The target is acyl carrier protein from Streptomyces varsoviensis.

Target sequence: MSTSAVENQADGRSTEDLRAWLTQCVALHVQLTPEQIKPDVPLTDYGLDSIYALTVASEIEDHLGIDLDPTVMWNHPTIDDLVGFLTEPEQTA

Starting minibinder sequence: SMYARYQIKKLFPAFKELRRTGDVVRFSRRLLEIIEELRGQKAIRRDLREAKGILEKGGDNISRADALRALDILVEAARRLP

In silico complex, binder last:
Amino acid sequence: MSTSAVENQADGRSTEDLRAWLTQCVALHVQLTPEQIKPDVPLTDYGLDSIYALTVASEIEDHLGIDLDPTVMWNHPTIDDLVGFLTEPEQTA
Amino acid sequence: SMYARYQIKKLFPAFKELRRTGDVVRFSRRLLEIIEELRGQKAIRRDLREAKGILEKGGDNISRADALRALDILVEAARRLP
Repeated sequence: MSTSAVENQADGRSTEDLRAWLTQCVALHVQLTPEQIKPDVPLTDYGLDSIYALTVASEIEDHLGIDLDPTVMWNHPTIDDLVGFLTEPEQTA
Repeated sequence: SMYARYQIKKLFPAFKELRRTGDVVRFSRRLLEIIEELRGQKAIRRDLREAKGILEKGGDNISRADALRALDILVEAARRLP
């Protein structure tokens, strides 16, 4: 059991793949390019309203195959926060 | 509270159903049910009355835009609940 290509590399690639996907998802809904979305800026600063936040939450559910508490979009207001939350399922609730 | 959080969690499935079916009247009725269950939440009382007013004014003729405006009010109010 190691940090070999299977789990740790997949976890690292999965995190960056998720970040890229999520950034593009948000960018689409606020009508910006992914390059305009800074990972440490609250998404509401880009105009992500409550309806689009729920839409993004639904798309995250579909992408990851999970059930998501919709308040996650407000408790984790940046791309960094969301990716951190979504990639560490062992975190206590 | 856990009960309030449970009622707010119903907003998300209701929104997803609206997107899938387009049934604005059914969506409106679900929002009214959630509003009623939240009536004891003093911190959002004004928001509940505003959202309820929009939904009741539209009734069976409620527009999608008005129903979504009511949803927006409720979601923004939910962000203030503990």

All structures and outcomes here are computed predictions, and none has been confirmed by experiment.

## Design 1

Q: What happens when the binder takes F12L/K16Y in helix 1 and V75L in helix 4?

A: Predicted binding is much weaker, so the starting binder remains the parent sequence. There, F12 lies against target L54, A57, S58, E61 and P70, K16 forms a salt bridge with target E61, and V75 touches target S50, L54 and W74. The variant cannot be placed reliably. Tyrosine gives up the charge pairing and both leucines reshape nonpolar contacts, so any of the three could be responsible.

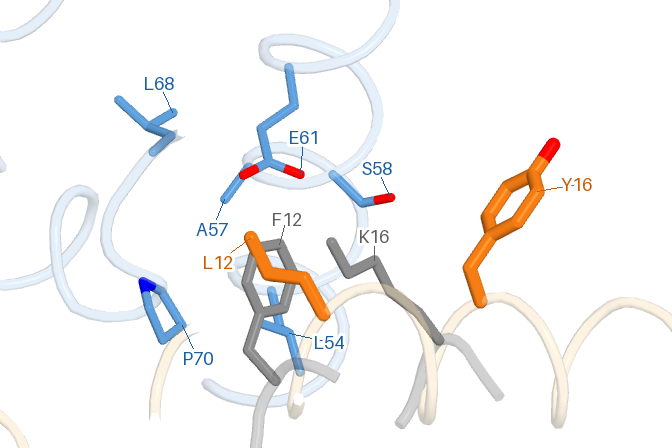
Binder F12L/K16Y near target L54, S58, E61 and P70, with old side chains gray, new ones orange and target residues blue. The close-ups each come from a single predicted structure, whose polar contacts are dashed; only those that persist from model to model count as bonds in the text.

## Design 2

Q: How does the binder fare with R5H in helix 1 and V75P in helix 4?

A: It is less likely to bind, by the model, and its position is uncertain. R5 has no lasting contact in the parent sequence, while V75 sits against the target. Proline lacks the backbone NH that a helix uses for hydrogen bonding, which makes V75P a plausible cause, though it is not tested alone.

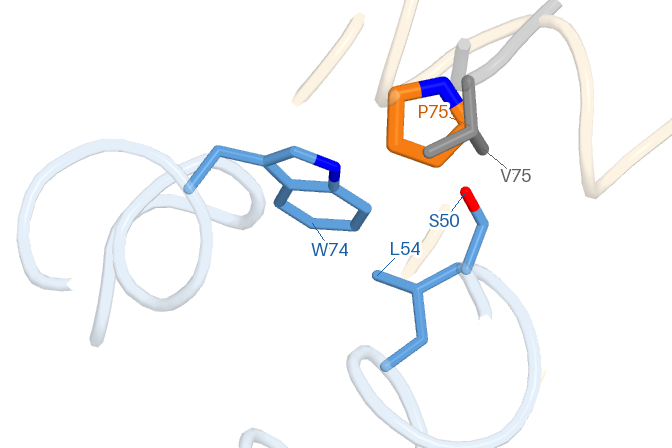
Binder V75P beside target S50, L54 and W74.

## Design 3

Q: What comes of F12W/F15H/R19K, all in helix 1?

A: The result is a large predicted loss, with no dependable pose. In the parent sequence, F15 covers target I51, L54 and T55, next to the F12 site, and R19 only grazes target T55. Tryptophan may be too bulky at 12, or histidine too polar for the greasy patch under 15.

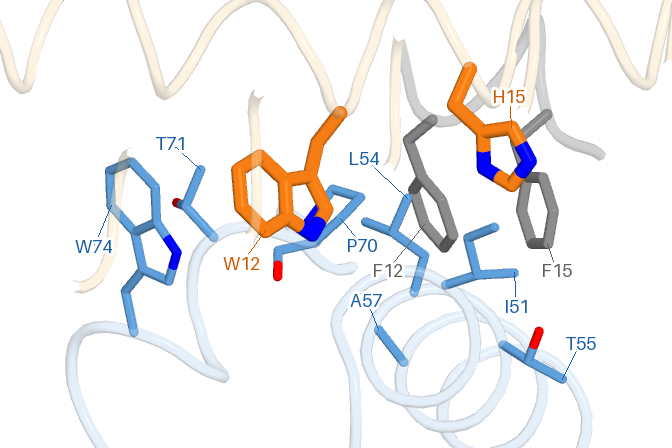
Binder F12W/F15H among target I51, L54, T55 and P70.

## Design 4

Q: Does F12I in helix 1, with L68R/D72A in helix 4, make a difference?

A: Predicted binding is essentially unchanged, and the parent sequence stays. I12 keeps most of the phenylalanine's partners, trading target A57 for target L68. Binder R68 and A72 both rest on target I51, while the hydrogen bond from D72 to target S50 disappears. Binder R5 reaches target D69, but K16 loses its salt bridge to target E61. These shifts may offset one another.

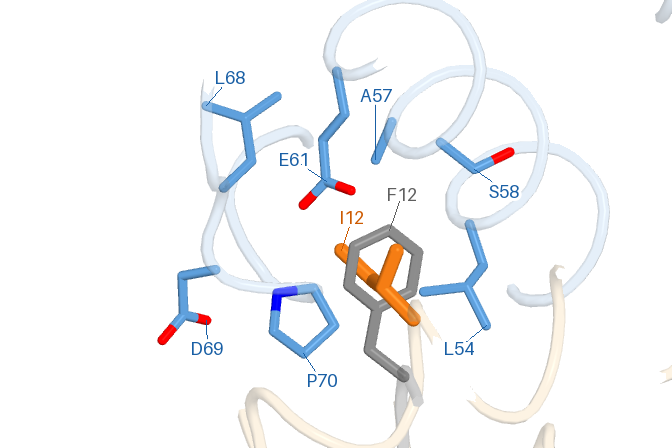
Binder F12I near target L54, A57, L68 and P70.

## Design 5

Q: What is the effect of A14P in helix 1, S63K in a loop and D72H in helix 4?

A: By the model, this design is far less likely to bind. Of the three original residues, only D72 holds a steady contact, its hydrogen bond to target S50. The variant has no trustworthy pose, so contacts cannot show which substitution matters.

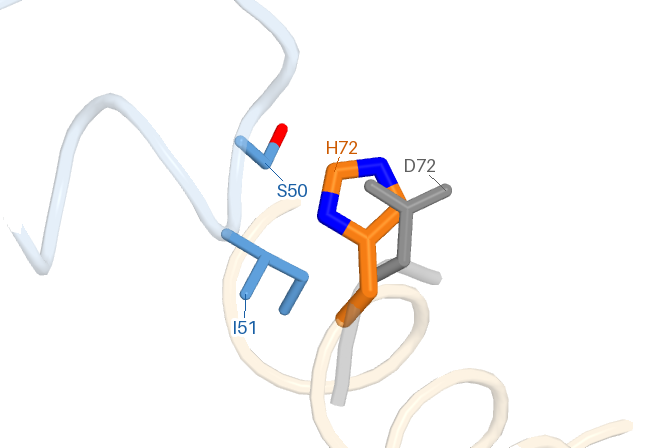
Binder D72H near target S50 and I51, overlaid on the parent sequence's pose.

## Design 6

Q: How does K16Q in helix 1 work out alongside D72Y in helix 4?

A: Predicted binding drops sharply, and no clear arrangement emerges. Neutral glutamine cannot reproduce the salt bridge from K16 to target E61, and tyrosine puts a large ring where D72 meets target S50. Lost charge, crowding or both could explain the drop.

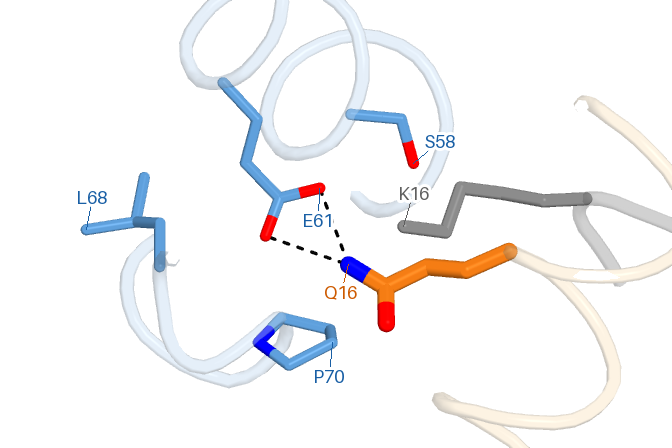
Binder K16Q near target S58 and E61.

## Design 7

Q: What follows from A4S in helix 1 and K42E in a loop?

A: This is a predicted gain, and the design becomes the parent sequence. Neither position holds on to the target, before or after. Elsewhere, binder R5 now lies against target D69, forming a salt bridge, and binder I8 meets target T71. The start of helix 1 may be seated better, but the contacts do not reveal how either substitution would cause that.

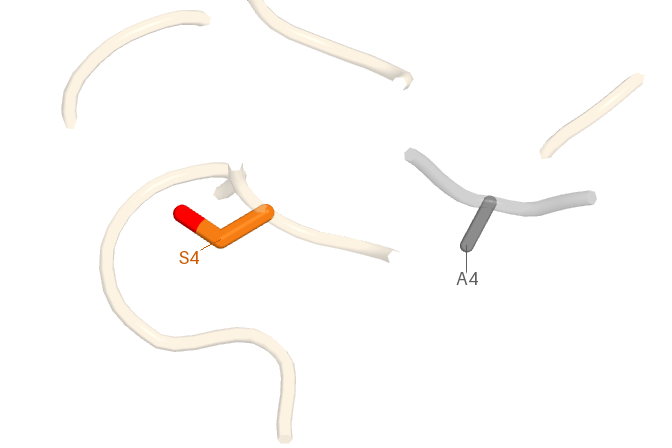
Binder A4S with the two binders superposed and no target residue close enough to draw.

## Design 8

Q: Where does K9R in helix 1, paired with V75A in helix 4, lead?

A: It leads to much weaker predicted binding. R9 makes a salt bridge with target D69, which K9 only brushed, and touches target P70. However, A75 scarcely reaches target S50 and W74, against which valine fitted. Binder R5 and I8 lose contacts around target D69 to T71, and binder D72 comes close to the like-charged target D49. New contacts from binder R19 to target S58 and binder L71 to target L54 accompany these shifts. Added charge pairing apparently cannot make up for looser packing.

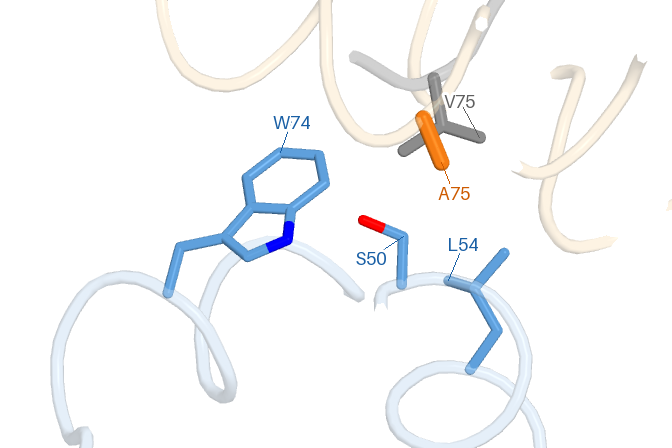
Binder V75A facing target S50, L54 and W74.

## Design 9

Q: What does the model make of R5A in helix 1 with E76W/R79K in helix 4?

A: It finds binding less likely. A5 gives up the arginine's salt bridge to target D69 and only skims target T71. W76 loses the glutamate's hydrogen bond to target S50 and finds no replacement partner. K79 still leans on target W74, as R79 did, so the lost polar contacts are the likelier explanation.

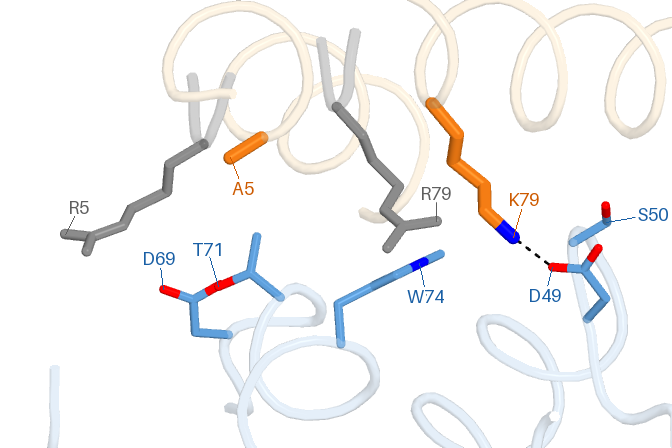
Binder R5A/R79K with target D69, T71 and W74.

## Design 10

Q: What results from K16Y in helix 1 together with L71A in helix 4?

A: A large predicted loss results, and the binder finds no convincing position. Tyrosine again removes the positive charge facing target E61, while alanine shortens the leucine that covered target I51. Both designs containing K16Y fare badly, but each has other substitutions that could contribute.

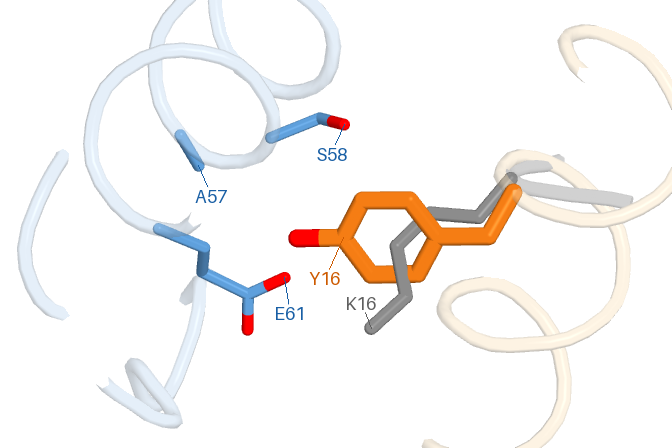
Binder K16Y near target A57, S58 and E61, overlaid on the parent sequence's pose.

## Design 11

Q: How do F15Y in helix 1 and L71V in helix 4 compare with the parent sequence?

A: Predicted binding is weaker. Y15 keeps the ring's contacts with target I51, L54 and T55 and adds a hydrogen bond to T55, while V71 still touches target I51. Binder E76 settles against target S50, but binder R5 packs less closely with target D69 and binder D72 slips off target I51. Even conservative substitutions may shift the fit by more than a new hydrogen bond repays.

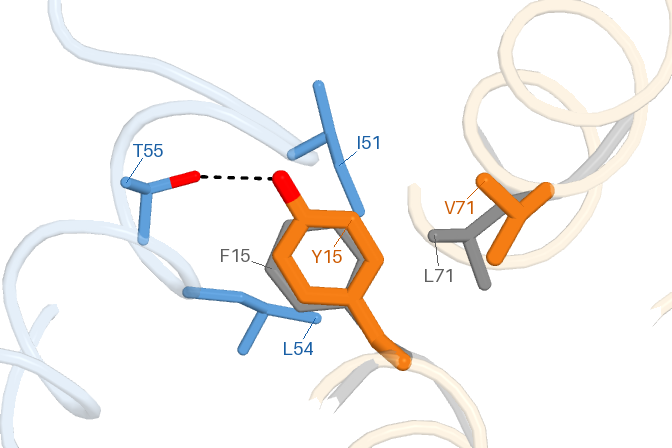
Binder F15Y/L71V against target I51, L54 and T55.

## Design 12

Q: What happens with K16L in helix 1 and D72E in helix 4?

A: The design is much less likely to bind, by the model, and its pose is unresolved. Leucine cannot pair with target E61 as lysine does. At 72, where aspartate lies against target I51, the longer glutamate might carry its negative charge toward target D49. Either could be unfavorable on this acidic surface.

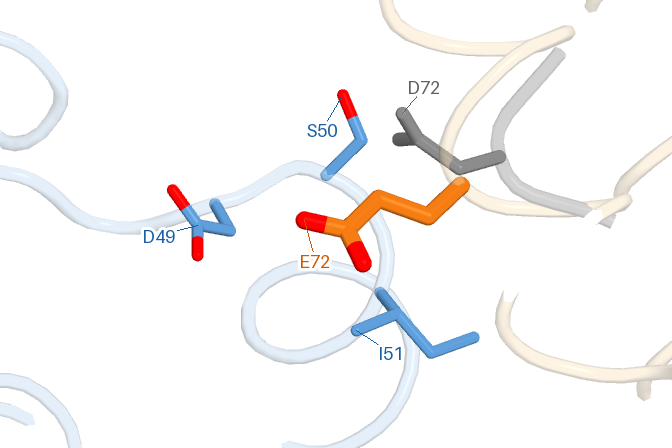
Binder D72E near target D49, S50 and I51.

## Design 13

Q: What is the outcome of R5K/F15L in helix 1?

A: The predicted loss is large. K5 preserves the salt bridge with target D69, though without arginine's close packing. L15 retains only target L54, letting go of I51 and T55. Binder I8, F12 and K16 also lose contact with target T71, L54 and S58, respectively. New contacts form, including a salt bridge from binder K16 to target D62, yet the pattern suggests that a full ring at 15 helps seat the helix.

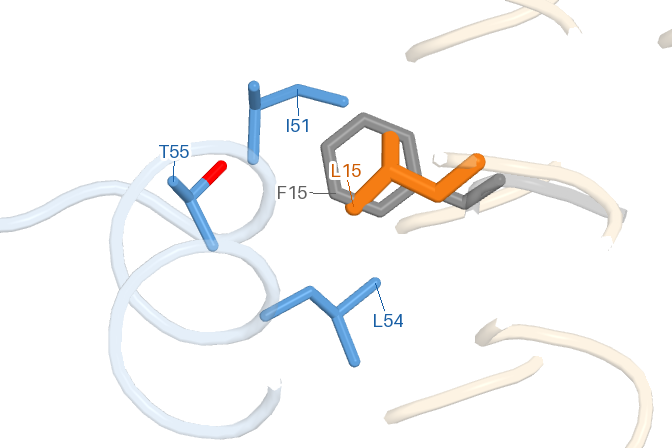
Binder F15L beside target I51, L54 and T55.

## Design 14

Q: What do A43I in a loop, G53D in helix 3 and D72H in helix 4 do together?

A: They give stronger predicted binding, and all three pass into the parent sequence. Positions 43 and 53 make no steady target contact in either form. H72 rests on target I51, as D72 did, but removes a negative charge near target D49. That may help, as may replacing a flexible helical glycine. D72H also appears in design 5, so its effect cannot be judged apart from its companions.

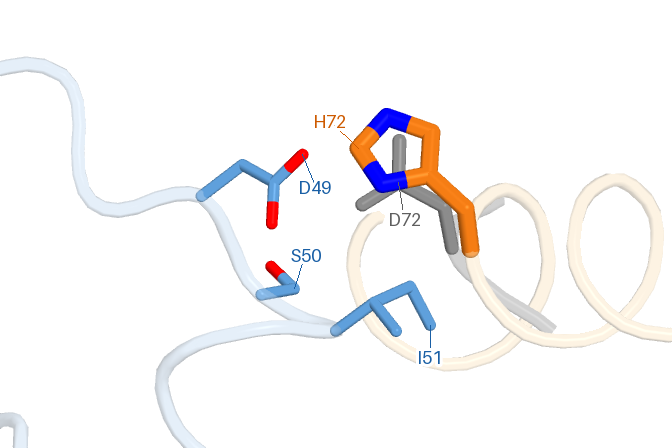
Binder D72H beside target D49, S50 and I51.

## Design 15

Q: How does the binder respond to P13V/A14P in helix 1 and R49E in helix 3?

A: It is more likely to bind, by the model, and becomes the new parent sequence. None of these positions engages the target steadily, before or after. Binder K9 gains contact with target P70, and binder R19 hydrogen-bonds to target S58 as K16 leaves that residue. Moving the proline along by one position may adjust the bend of helix 1. In design 5, A14P instead sits beside an existing proline, which could matter, although other substitutions differ too.

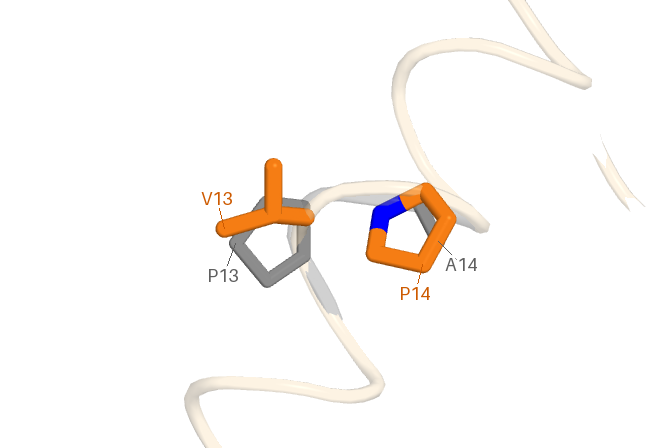
Binder P13V/A14P, with no target residue near enough to draw.

## Design 16

Q: What comes of R5E in helix 1 with L68F/L71N in helix 4?

A: Predicted binding is far weaker, with no reliable placement. R5 touches target T71 and pairs with target D69, which glutamate would be expected to repel. Asparagine puts a polar group where binder L71 covers target I51, and phenylalanine adds bulk where binder L68 only grazes it. The charge reversal and the lost nonpolar cover are both plausible causes.

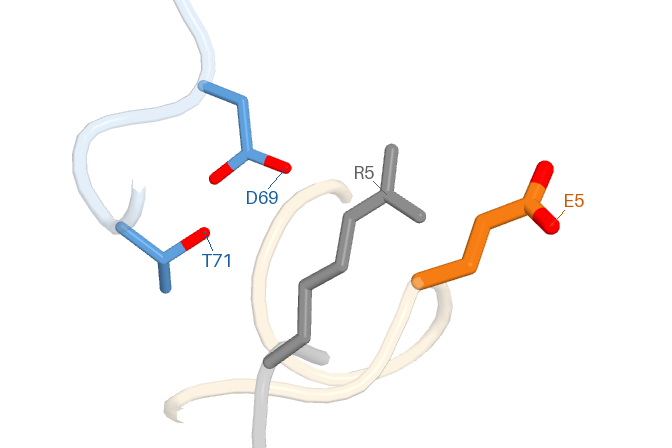
Binder R5E near target D69 and T71, overlaid on the parent sequence's pose.

## Design 17

Q: How does I8A/F12S in helix 1 fare with L71F in helix 4?

A: The model predicts a large loss and cannot settle on a pose. Alanine trims away the bulk that I8 lays against target T71 and W74. Small, polar serine probably leaves the F12 site between target L54 and P70 underfilled. F71 may also fit target I51 differently from leucine.

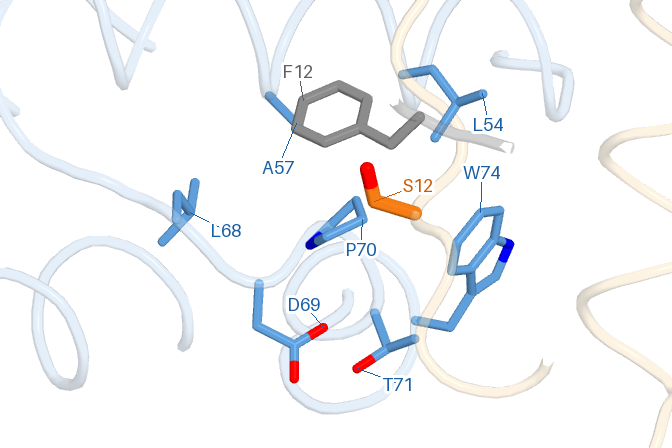
Binder F12S near target L54, A57 and P70, overlaid on the parent sequence's pose.

## Design 18

Q: What is the effect of F15D in helix 1 and E76K/R79K in helix 4?

A: Binding becomes far less likely, by the model, and the arrangement is uncertain. Aspartate replaces the ring over target I51 and L54 with a charge that would be costly to bury. E76K reverses the charge of the residue that hydrogen-bonds to target S50. K79 keeps its contact with target W74 in design 9, so the other two are stronger suspects.

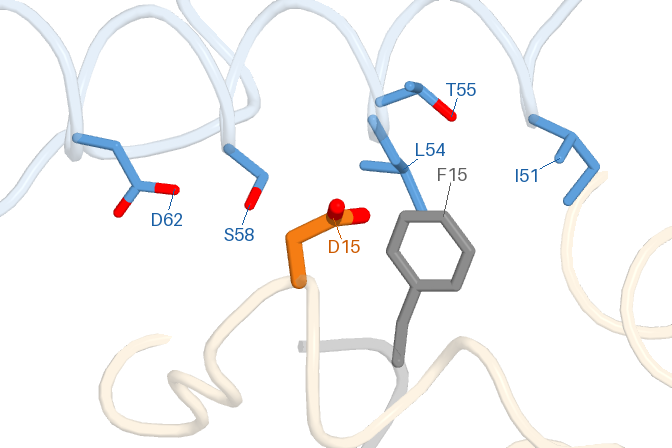
Binder F15D near target I51, L54 and T55, overlaid on the parent sequence's pose.

## Design 19

Q: What follows from R5N/F12I in helix 1 and V75S in helix 4?

A: Predicted binding falls steeply, and no credible pose appears. Asparagine lacks the charge to pair with target D69, and serine offers target W74 less nonpolar surface than valine. Since F12I is tolerated in design 4, the substitutions at 5 and 75 seem likelier causes, though the background differs.

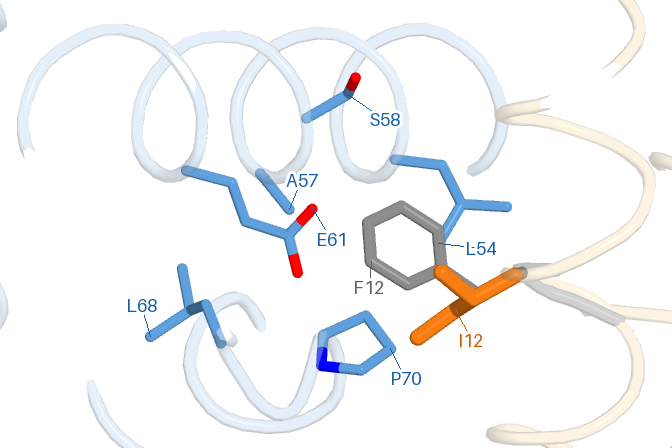
Binder F12I near target L54, A57 and P70, overlaid on the parent sequence's pose.

## The resulting binder

Design 15 is the best overall, with a confidently modelled interface and much stronger predicted binding than the start. It carries A4S/P13V/A14P/K42E/A43I/R49E/G53D/D72H. Only position 72 among these touches the target steadily, so much of the predicted gain is probably indirect.

Final sequence: SMYSRYQIKKLFVPFKELRRTGDVVRFSRRLLEIIEELRGQEIIRRDLEEAKDILEKGGDNISRADALRALHILVEAARRLP

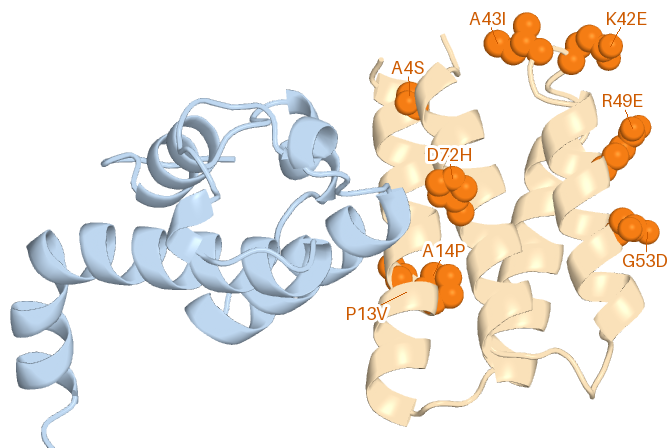
The final complex, with the target pale blue, the binder pale orange and side chains that differ from the start as orange spheres.

## What this target wants

The predictions favor a nonpolar core on binder helices 1 and 4. Position 12 suits a sizeable hydrophobic residue between target L54 and P70, with phenylalanine retained and isoleucine tolerated in one combination. Position 15 does best with phenylalanine over target I51, L54 and T55. Binder L71 and H72 cover target I51, while I8, V75 and R79 gather around target W74. Every design that replaces F15, L71 or V75 is a predicted loss.

Around that core, the model favors positive side chains facing the target's acids: binder R5 with target D69, K16 with target E61, and R19 with target E59. Binder K9 lies against target D69 and P70, and hydrogen bonds run from binder R19 to target S58 and binder E76 to target S50.

The predictions argue against shrinking the core residues or making them polar, removing the positive charge at 5 or 16, and placing proline at 75. An acid at 72, near target D49, may also be best avoided. Because every design combines substitutions, these preferences remain inferences about individual positions.